The target is a thioredoxin domain-containing protein from an unclassified member of the Zierdtviridae, and the sequence used here may be just one domain of it.

Target sequence: MTGLNPERVDQKYLDENVLHREGTPHLVYVTGDDDFYKRLVYPVLEEVISSTDGDMTVVEVDAFGDATFPADYQVLFVPTMFFFRRGEVQQSVTGIIPTDILMELARGACKPTTAEMLAEQLREAQEKTGQG

The site lies mostly on the target's loops: G32 to D34, A63 and F64, Q74 to V78, and G95 and I96. Helical residues Y37 and A71 to Y73, and strand residues S92 and T94, complete it.

The starting design is an 86-residue minibinder: MSIFEKGKEAIKLLSKMSKEEMIKVMKKAGSKGKPYRQAYELSKASLNSGKYSNEEFIKILEKKAEQSIEFTKYLAEVREAIKEEQ

Here is the predicted structure of the unmutated complex.
Amino acid sequence: MTGLNPERVDQKYLDENVLHREGTPHLVYVTGDDDFYKRLVYPVLEEVISSTDGDMTVVEVDAFGDATFPADYQVLFVPTMFFFRRGEVQQSVTGIIPTDILMELARGACKPTTAEMLAEQLREAQEKTGQG
Amino acid sequence: MSIFEKGKEAIKLLSKMSKEEMIKVMKKAGSKGKPYRQAYELSKASLNSGKYSNEEFIKILEKKAEQSIEFTKYLAEVREAIKEEQ
Repeated sequence: MTGLNPERVDQKYLDENVLHREGTPHLVYVTGDDDFYKRLVYPVLEEVISSTDGDMTVVEVDAFGDATFPADYQVLFVPTMFFFRRGEVQQSVTGIIPTDILMELARGACKPTTAEMLAEQLREAQEKTGQG
Repeated sequence: MSIFEKGKEAIKLLSKMSKEEMIKVMKKAGSKGKPYRQAYELSKASLNSGKYSNEEFIKILEKKAEQSIEFTKYLAEVREAIKEEQ
């Protein structure tokens, strides 16, 4: 059992750090008051964070608390994990899945999407030719 | 019947119910274990939130069943609860 407990956050944190286009990579772990699954999940979270070389922040949201996020993202079962980057869900997982799969999802969520890479290439090409 | 067929049947049956009827059978299924109790509580909160019509809620159930075998197992229990009410 690791001592790593994700910081429980409110809706303000999510709005400011996750749910906008400048949001950094986050794993948002939605859980209930009664942590039936926490004994299975918490030991794994440290490995997941390490697999991203510190690029991903892990936070916890109370499915039954005051934040609107669980309802806004249609959470009907706990635990549910959302991998976010730049305000967009990269992947979501309901229930328990193997650690190595979670690590791959976390690493993938820290990388630009193909659409983002193409948009950046277009911007760079436009700057190089003097177009705005 | 497979778990997946039971889940699909549960959604079909729920689509014909009022909000109150859905909550009743989902509560009965929720009594079958702690994860199911929490799924029931989240479903009840969703239905009572005013954010979703019954039709929109059914679409959410379909999506969640596709994404999670654990949720599909809960819906299979909902099907069994519905059959017991008949």

Every structure and binding outcome here is computed, and none has been measured. Each round swaps one or more binder residues and compares the result with the reference, the leading design at that point.

## Round 1: position 42

L42, on the binder's third helix, rests against the target's F64, V75, L76 and F77. What does L42→V do?

Predicted binding is greatly reduced, and the binder finds no reliable placement. Valine is shorter and branches near the backbone, so it probably cannot fill this hydrophobic patch as leucine does.

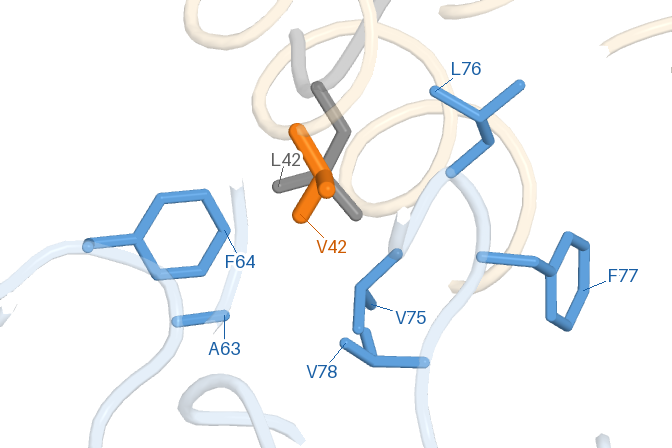
L42→V near target F64, L76 and F77, with the old side chain gray, the new one orange and target residues blue. Only one of the repeated predictions is pictured each time, with dashes for its possible hydrogen bonds; the text counts only contacts that most of the models share.

## Round 2: position 46

S46, on the same helix, only grazes the target's L76. How does the more hydrophobic S46→V fare?

It reduces predicted binding. Valine does meet L76, and binder Y52 gains a hydrogen bond to target Q74, but binder P35 loses target Y37 and binder F57 loses L76. The added bulk may displace better contacts.

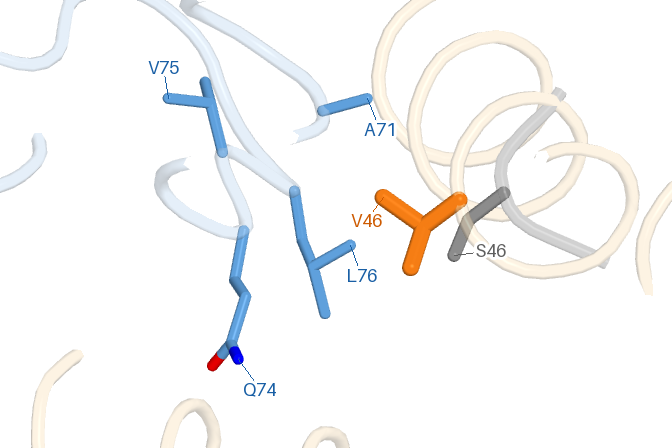
S46→V beside target Q74, V75 and L76.

## Round 3: positions 51, 57, 63 and 71

Binder K51 forms a salt bridge with target D72, F57 touches target L76, K63 brushes target Q74, and F71 lies against target L76 and F77. What follows from K51→R, F57→L, K63→R and F71→Y?

Predicted binding is sharply reduced, with no dependable pose. Each swap looks conservative, but two alter the aromatic rings around L76. That may be the cost, though no single swap can be blamed.

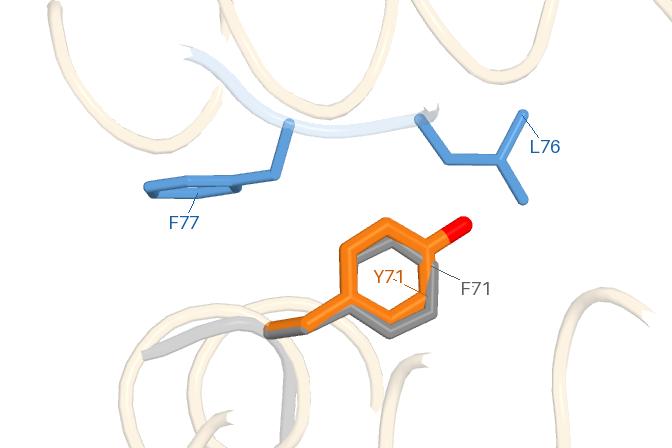
F71→Y overlaid on the reference pose, with target L76 and F77.

## Round 4: positions 38, 51, 63 and 70

Binder Q38 contacts target F64 and V78, and E70 contacts target F77, while K51 bridges to target D72 and K63 skims target Q74. Where do Q38→K, K51→R, K63→M and E70→Y lead?

They lead to greatly reduced predicted binding and an uncertain placement. K51→R recurs from round 3, but has not been tested alone, so the cause stays open.

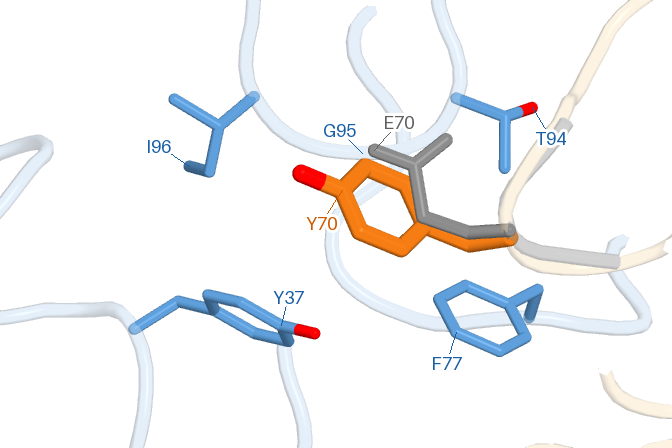
E70→Y overlaid on the reference pose, near target Y37, F77 and I96.

## Round 5: position 39

The binder's small A39 sits against the target's F77. What happens when A39→S adds a hydroxyl?

Predicted binding is essentially unchanged, and alanine stays. Serine hydrogen-bonds to the backbone of target L76 in place of the F77 contact, while binder P35 loses target Y37. Gain and loss seem to cancel.

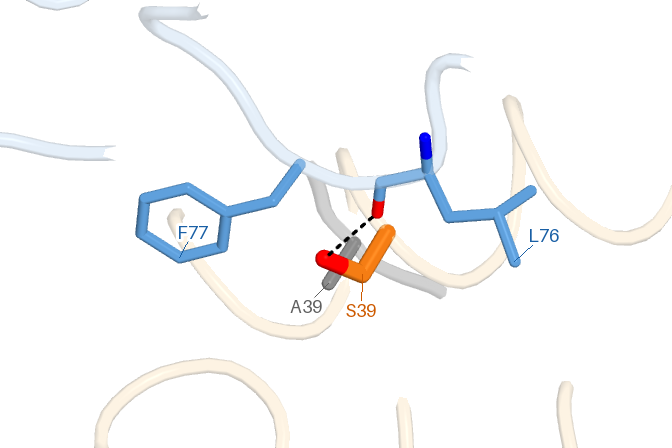
A39→S with target L76 and F77.

## Round 6: position 70

E70, on the binder's fifth helix, leans on the target's F77. What comes of removing its charge with E70→Q?

Predicted binding is improved, and this design becomes the reference. Glutamine keeps the F77 contact, while binder K64 loses its packing against target Q74. The contacts do not explain the gain, but a neutral amide may be easier than a carboxylate to shield from water beside an aromatic ring.

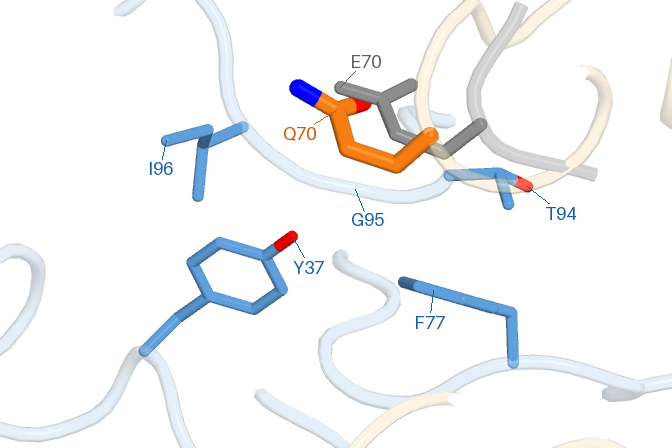
E70→Q near target Y37, F77 and I96.

## Round 7: position 35

In the new reference, binder P35 on the third helix touches target F36 and F77. How does P35→S compare?

Here predicted binding is reduced. Serine keeps F77 but not F36, and binder S68 loses its hydrogen bond to the backbone of target T94, although binder E41 gains contact with target F64. In this setting, proline's rigid ring may help seat the helix.

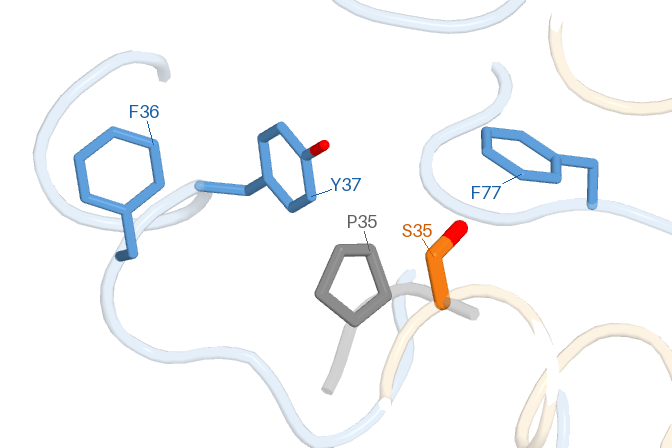
P35→S with target F36, Y37 and F77.

## Round 8: positions 35, 38, 41 and 43

Binder P35 meets target F36 and F77, while Q38 touches target F64 and V78 and hydrogen-bonds to the backbone of target D34. E41 and S43 only skim target F64 and L76, respectively. What about P35→S, Q38→E, E41→K and S43→N together?

The set improves predicted binding, and all four swaps enter the reference. S35 now meets target Y37, and K41 lies against F64. E38 keeps its packing, adds target G32 and hydrogen-bonds to the backbone of target D33 and D34, despite their like charge. N43 touches L76 and hydrogen-bonds to its backbone, and binder L42 gains V78.

The helix appears to fit more closely. Since P35→S alone was unfavorable, its effect is probably offset or altered by its companions, none of which can claim the credit individually.

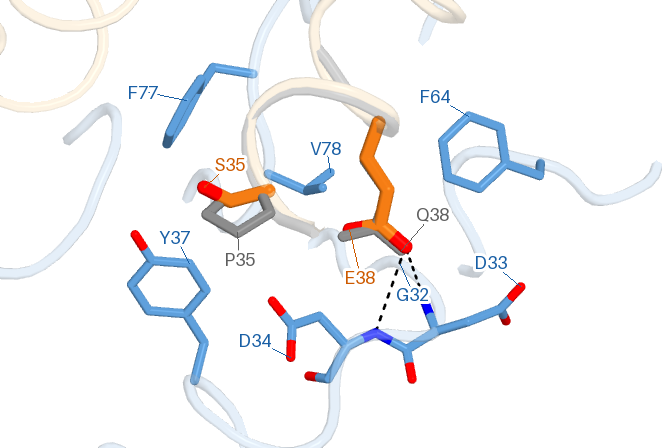
Q38→E and P35→S near target D33, D34, Y37 and F64.

## Round 9: positions 39, 64, 67 and 71

Binder A39 touches target F77, K64 hydrogen-bonds to the backbone of target Q74, Q67 grazes target S92 and T94, and F71 covers target L76 and F77. What is the effect of A39→D, K64→D, Q67→R and F71→P?

No convincing complex emerges, and predicted binding is heavily reduced. Several causes are plausible: a charge arrives beside F77, a hydrogen-bond donor disappears, and proline replaces an aromatic ring within a helix.

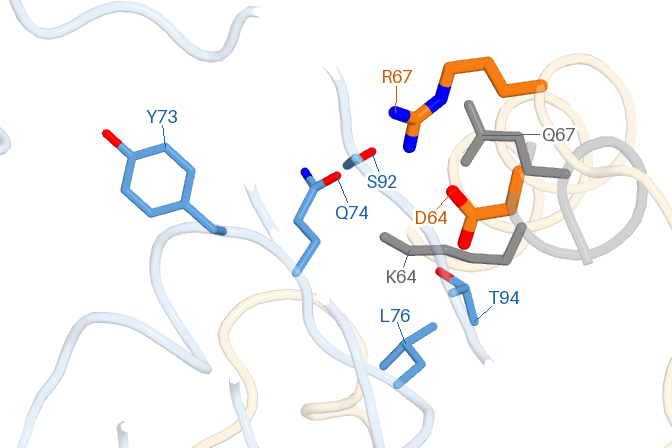
K64→D and Q67→R overlaid on the reference pose, near target Q74, S92 and T94.

## Round 10: positions 18, 41, 46 and 70

Binder S18, in a loop, has no lasting target contact. K41 rests on target F64, S46 brushes target L76, and Q70 meets target F77. How do S18→T, K41→E, S46→V and Q70→E play out?

Predicted binding is greatly reduced. E41 nearly lets go of F64, E70 retains F77, and T18 stays clear. V46 and binder K64 meet L76, while binder F57 loses it. Undoing round 6 and repeating round 2 probably both contribute.

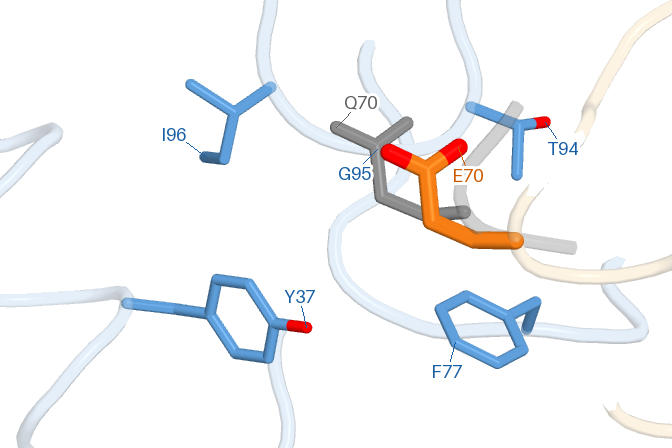
Q70→E near target Y37, F77 and I96.

## Round 11: position 42

Binder L42 now nestles among target F64, L76, F77 and V78. What does the larger ring of L42→W bring?

It brings a steep reduction in predicted binding and no trustworthy pose. Tryptophan is probably too bulky. Together with valine's result, this suggests a space that selects for shape as well as hydrophobicity.

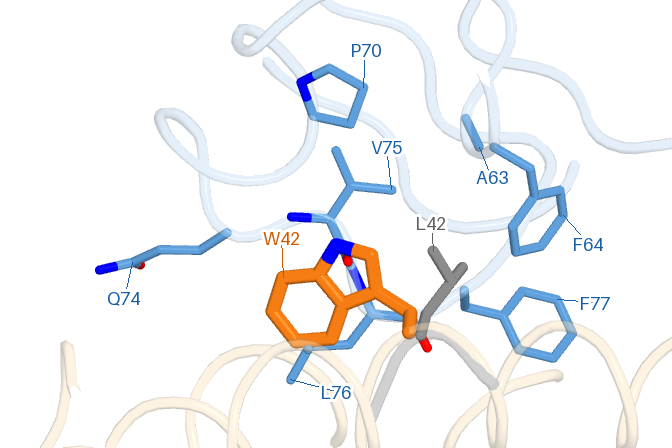
L42→W overlaid on the reference pose, among target F64, V75, L76 and F77.

## Round 12: positions 3, 25, 38 and 46

Binder I3 and V25, on the first two helices, make no steady target contact. E38 touches target G32, F64 and V78 and bonds to the backbone of target D33 and D34, while S46 skims target L76. What results from I3→V, V25→A, E38→K and S46→V?

Predicted binding is reduced. K38 forms a salt bridge with D34 and a hydrogen bond to the G32 backbone. V46 and binder K64 meet L76, and binder L42 gains target V75, but binder S35 loses target Y37. S46→V is a suspect given round 2, though the two distant swaps could loosen the binder's own fold.

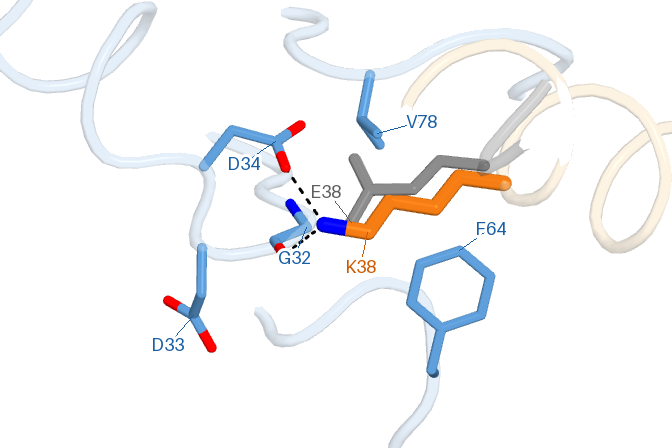
E38→K near target G32, D33, D34 and F64.

## Round 13: position 52

Y52, in a binder loop, now only brushes target A71 and Q74. What should we expect from Y52→I?

Predicted binding is drastically reduced, leaving the placement in doubt. Such light contacts do not explain this; tyrosine may support the loop that carries binder K51.

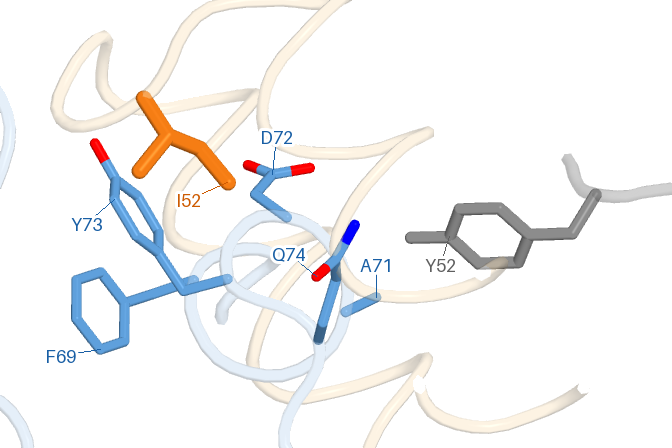
Y52→I overlaid on the reference pose, near target A71, D72 and Q74.

## Round 14: position 60

I60, on the binder's fourth helix, contacts target Q74 and L76. Does moving the branch with I60→L matter?

It leaves predicted binding about unchanged, so isoleucine remains. Leucine keeps both contacts, and binder K64 gains L76. Either similarly sized hydrophobic side chain seems to serve.

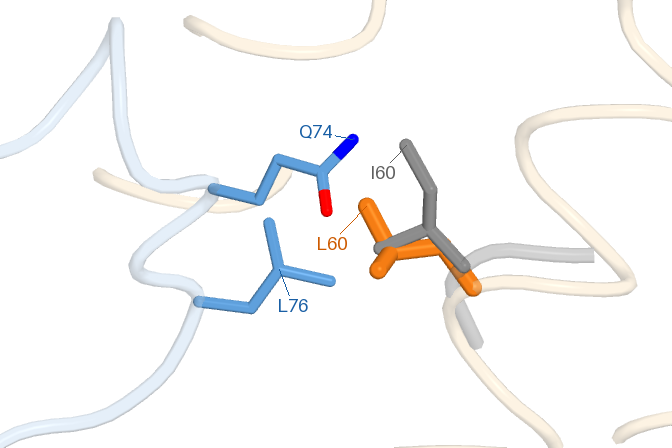
I60→L with target Q74 and L76.

## Round 15: position 68

The binder's loop residue S68 touches target T94 and hydrogen-bonds to its backbone. How does S68→F do?

Predicted binding is strongly reduced, without a credible pose. Phenylalanine has no hydroxyl to offer, and its ring probably crowds a close approach to the target's strand.

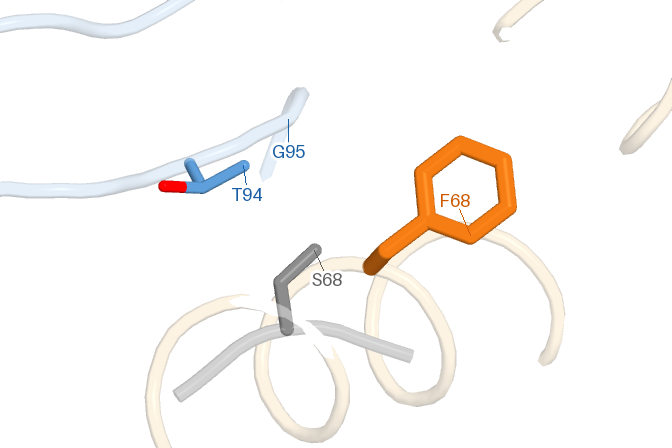
S68→F beside target T94 and G95.

## Round 16: position 67

Q67, on the binder's fourth helix, lightly touches target S92 and T94. What changes with Q67→T?

The swap reduces predicted binding. Threonine grazes only T94, and binder K64 gains target L76. These small shifts explain little, though threonine's branching generally suits a helix less well than glutamine does.

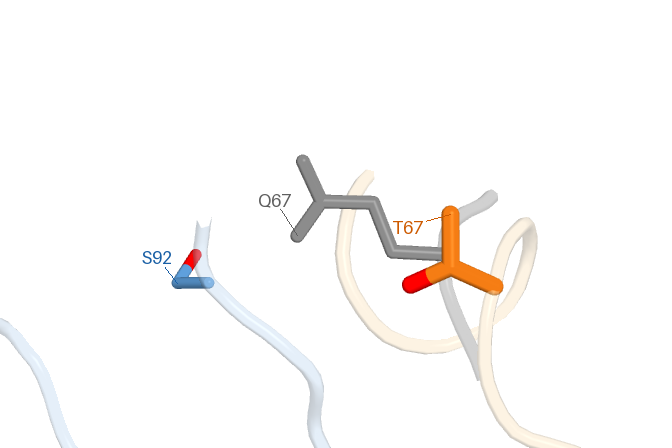
Q67→T near target S92.

## Round 17: positions 34, 41, 52 and 71

Binder K34 touches target D34, K41 lies on target F64, Y52 skims target A71 and Q74, and F71 meets target L76 and F77. What do K34→H, K41→I, Y52→S and F71→N produce?

Predicted binding is greatly reduced, and no placement is reliable. Two aromatic residues go at once, including the tyrosine that proved sensitive in round 13. Their loss is a likely cause, though not an isolated one.

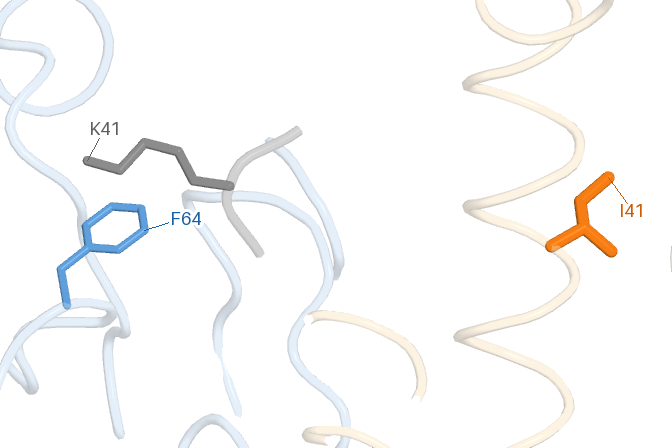
K41→I overlaid on the reference pose, with target F64.

## Round 18: position 38

Binder E38 touches target G32, F64 and V78 and bonds to the backbone of the acidic target residues D33 and D34. What does E38→K do alone?

Predicted binding is practically unchanged, and glutamate is kept. Lysine holds the same packing partners and hydrogen-bonds to the G32 backbone, with no salt bridge this time, while binder S35 loses target Y37. Reach seems to matter more than charge here, which points to the other swaps for round 12's reduction.

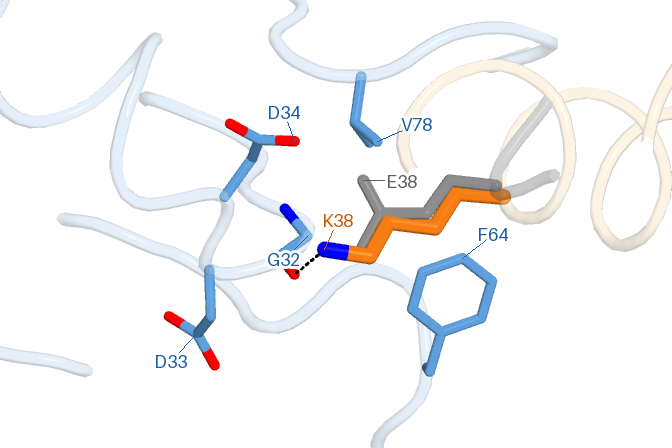
E38→K with target G32, D33, D34, F64 and V78.

## Round 19: positions 42, 43, 64 and 71

Binder L42 and F71 both contact target L76 and F77, with L42 also reaching target F64 and V78. N43 and K64 hydrogen-bond to the backbone of target L76 and Q74, respectively. What follows L42→M, N43→L, K64→Q and F71→R?

Predicted binding is severely reduced, with no well-defined complex. Leucine cannot make asparagine's side-chain hydrogen bond, and arginine brings charge to a hydrophobic patch. Either could matter, as could the other two swaps.

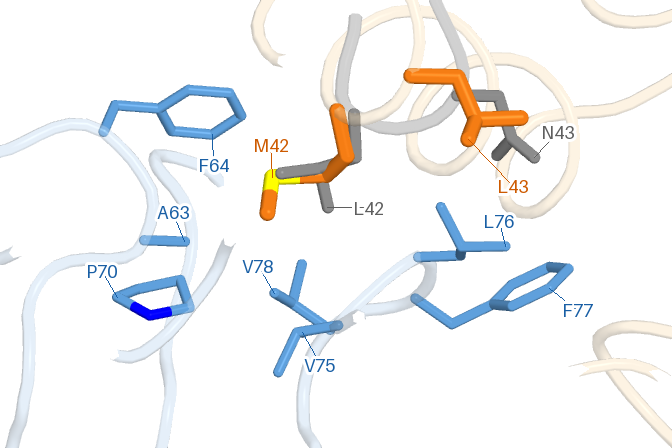
L42→M and N43→L near target F64, L76, F77 and V78.

## What the target wants

The best design is the reference from round 8, carrying P35→S, Q38→E, E41→K, S43→N and E70→Q. Its predicted binding is greatly improved over the start, and its interface is modelled with confidence.

Final sequence: MSIFEKGKEAIKLLSKMSKEEMIKVMKKAGSKGKSYREAYKLNKASLNSGKYSNEEFIKILEKKAEQSIQFTKYLAEVREAIKEEQ

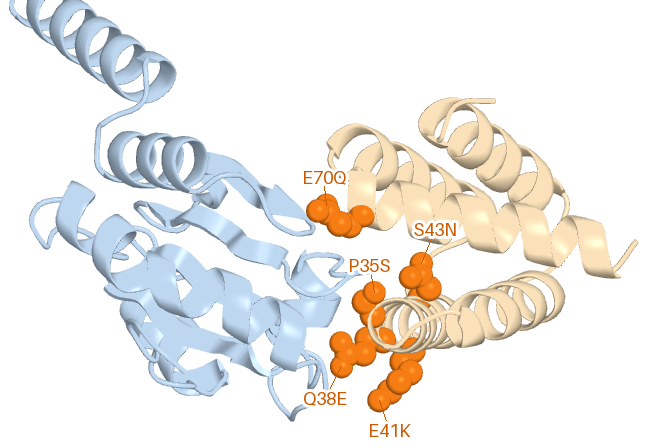
The final complex, with the target pale blue, the binder pale orange and side chains that differ from the start as orange spheres.

The predictions favor close hydrophobic cover of the target's F64, L76, F77 and V78. On the binder, that means leucine at 42, a small residue at 39, and isoleucine or leucine at 60. F57 and F71 complete the cover, though they were only ever changed alongside other residues.

Around this core, the predictions favor neutral glutamine over glutamate at binder position 70, and accept a long side chain of either charge at 38. Binder N43, K64 and S68 hydrogen-bond to the target's backbone, K41 lies against target F64, and K51 pairs with target D72. S35 is supported only in the company of its round 8 partners, and Y52 and Q67 are worth keeping despite their faint contacts.

The binder swaps to avoid, on these predictions, are valine or tryptophan at 42, valine at 46, isoleucine at 52, threonine at 67 and a bulky ring at 68.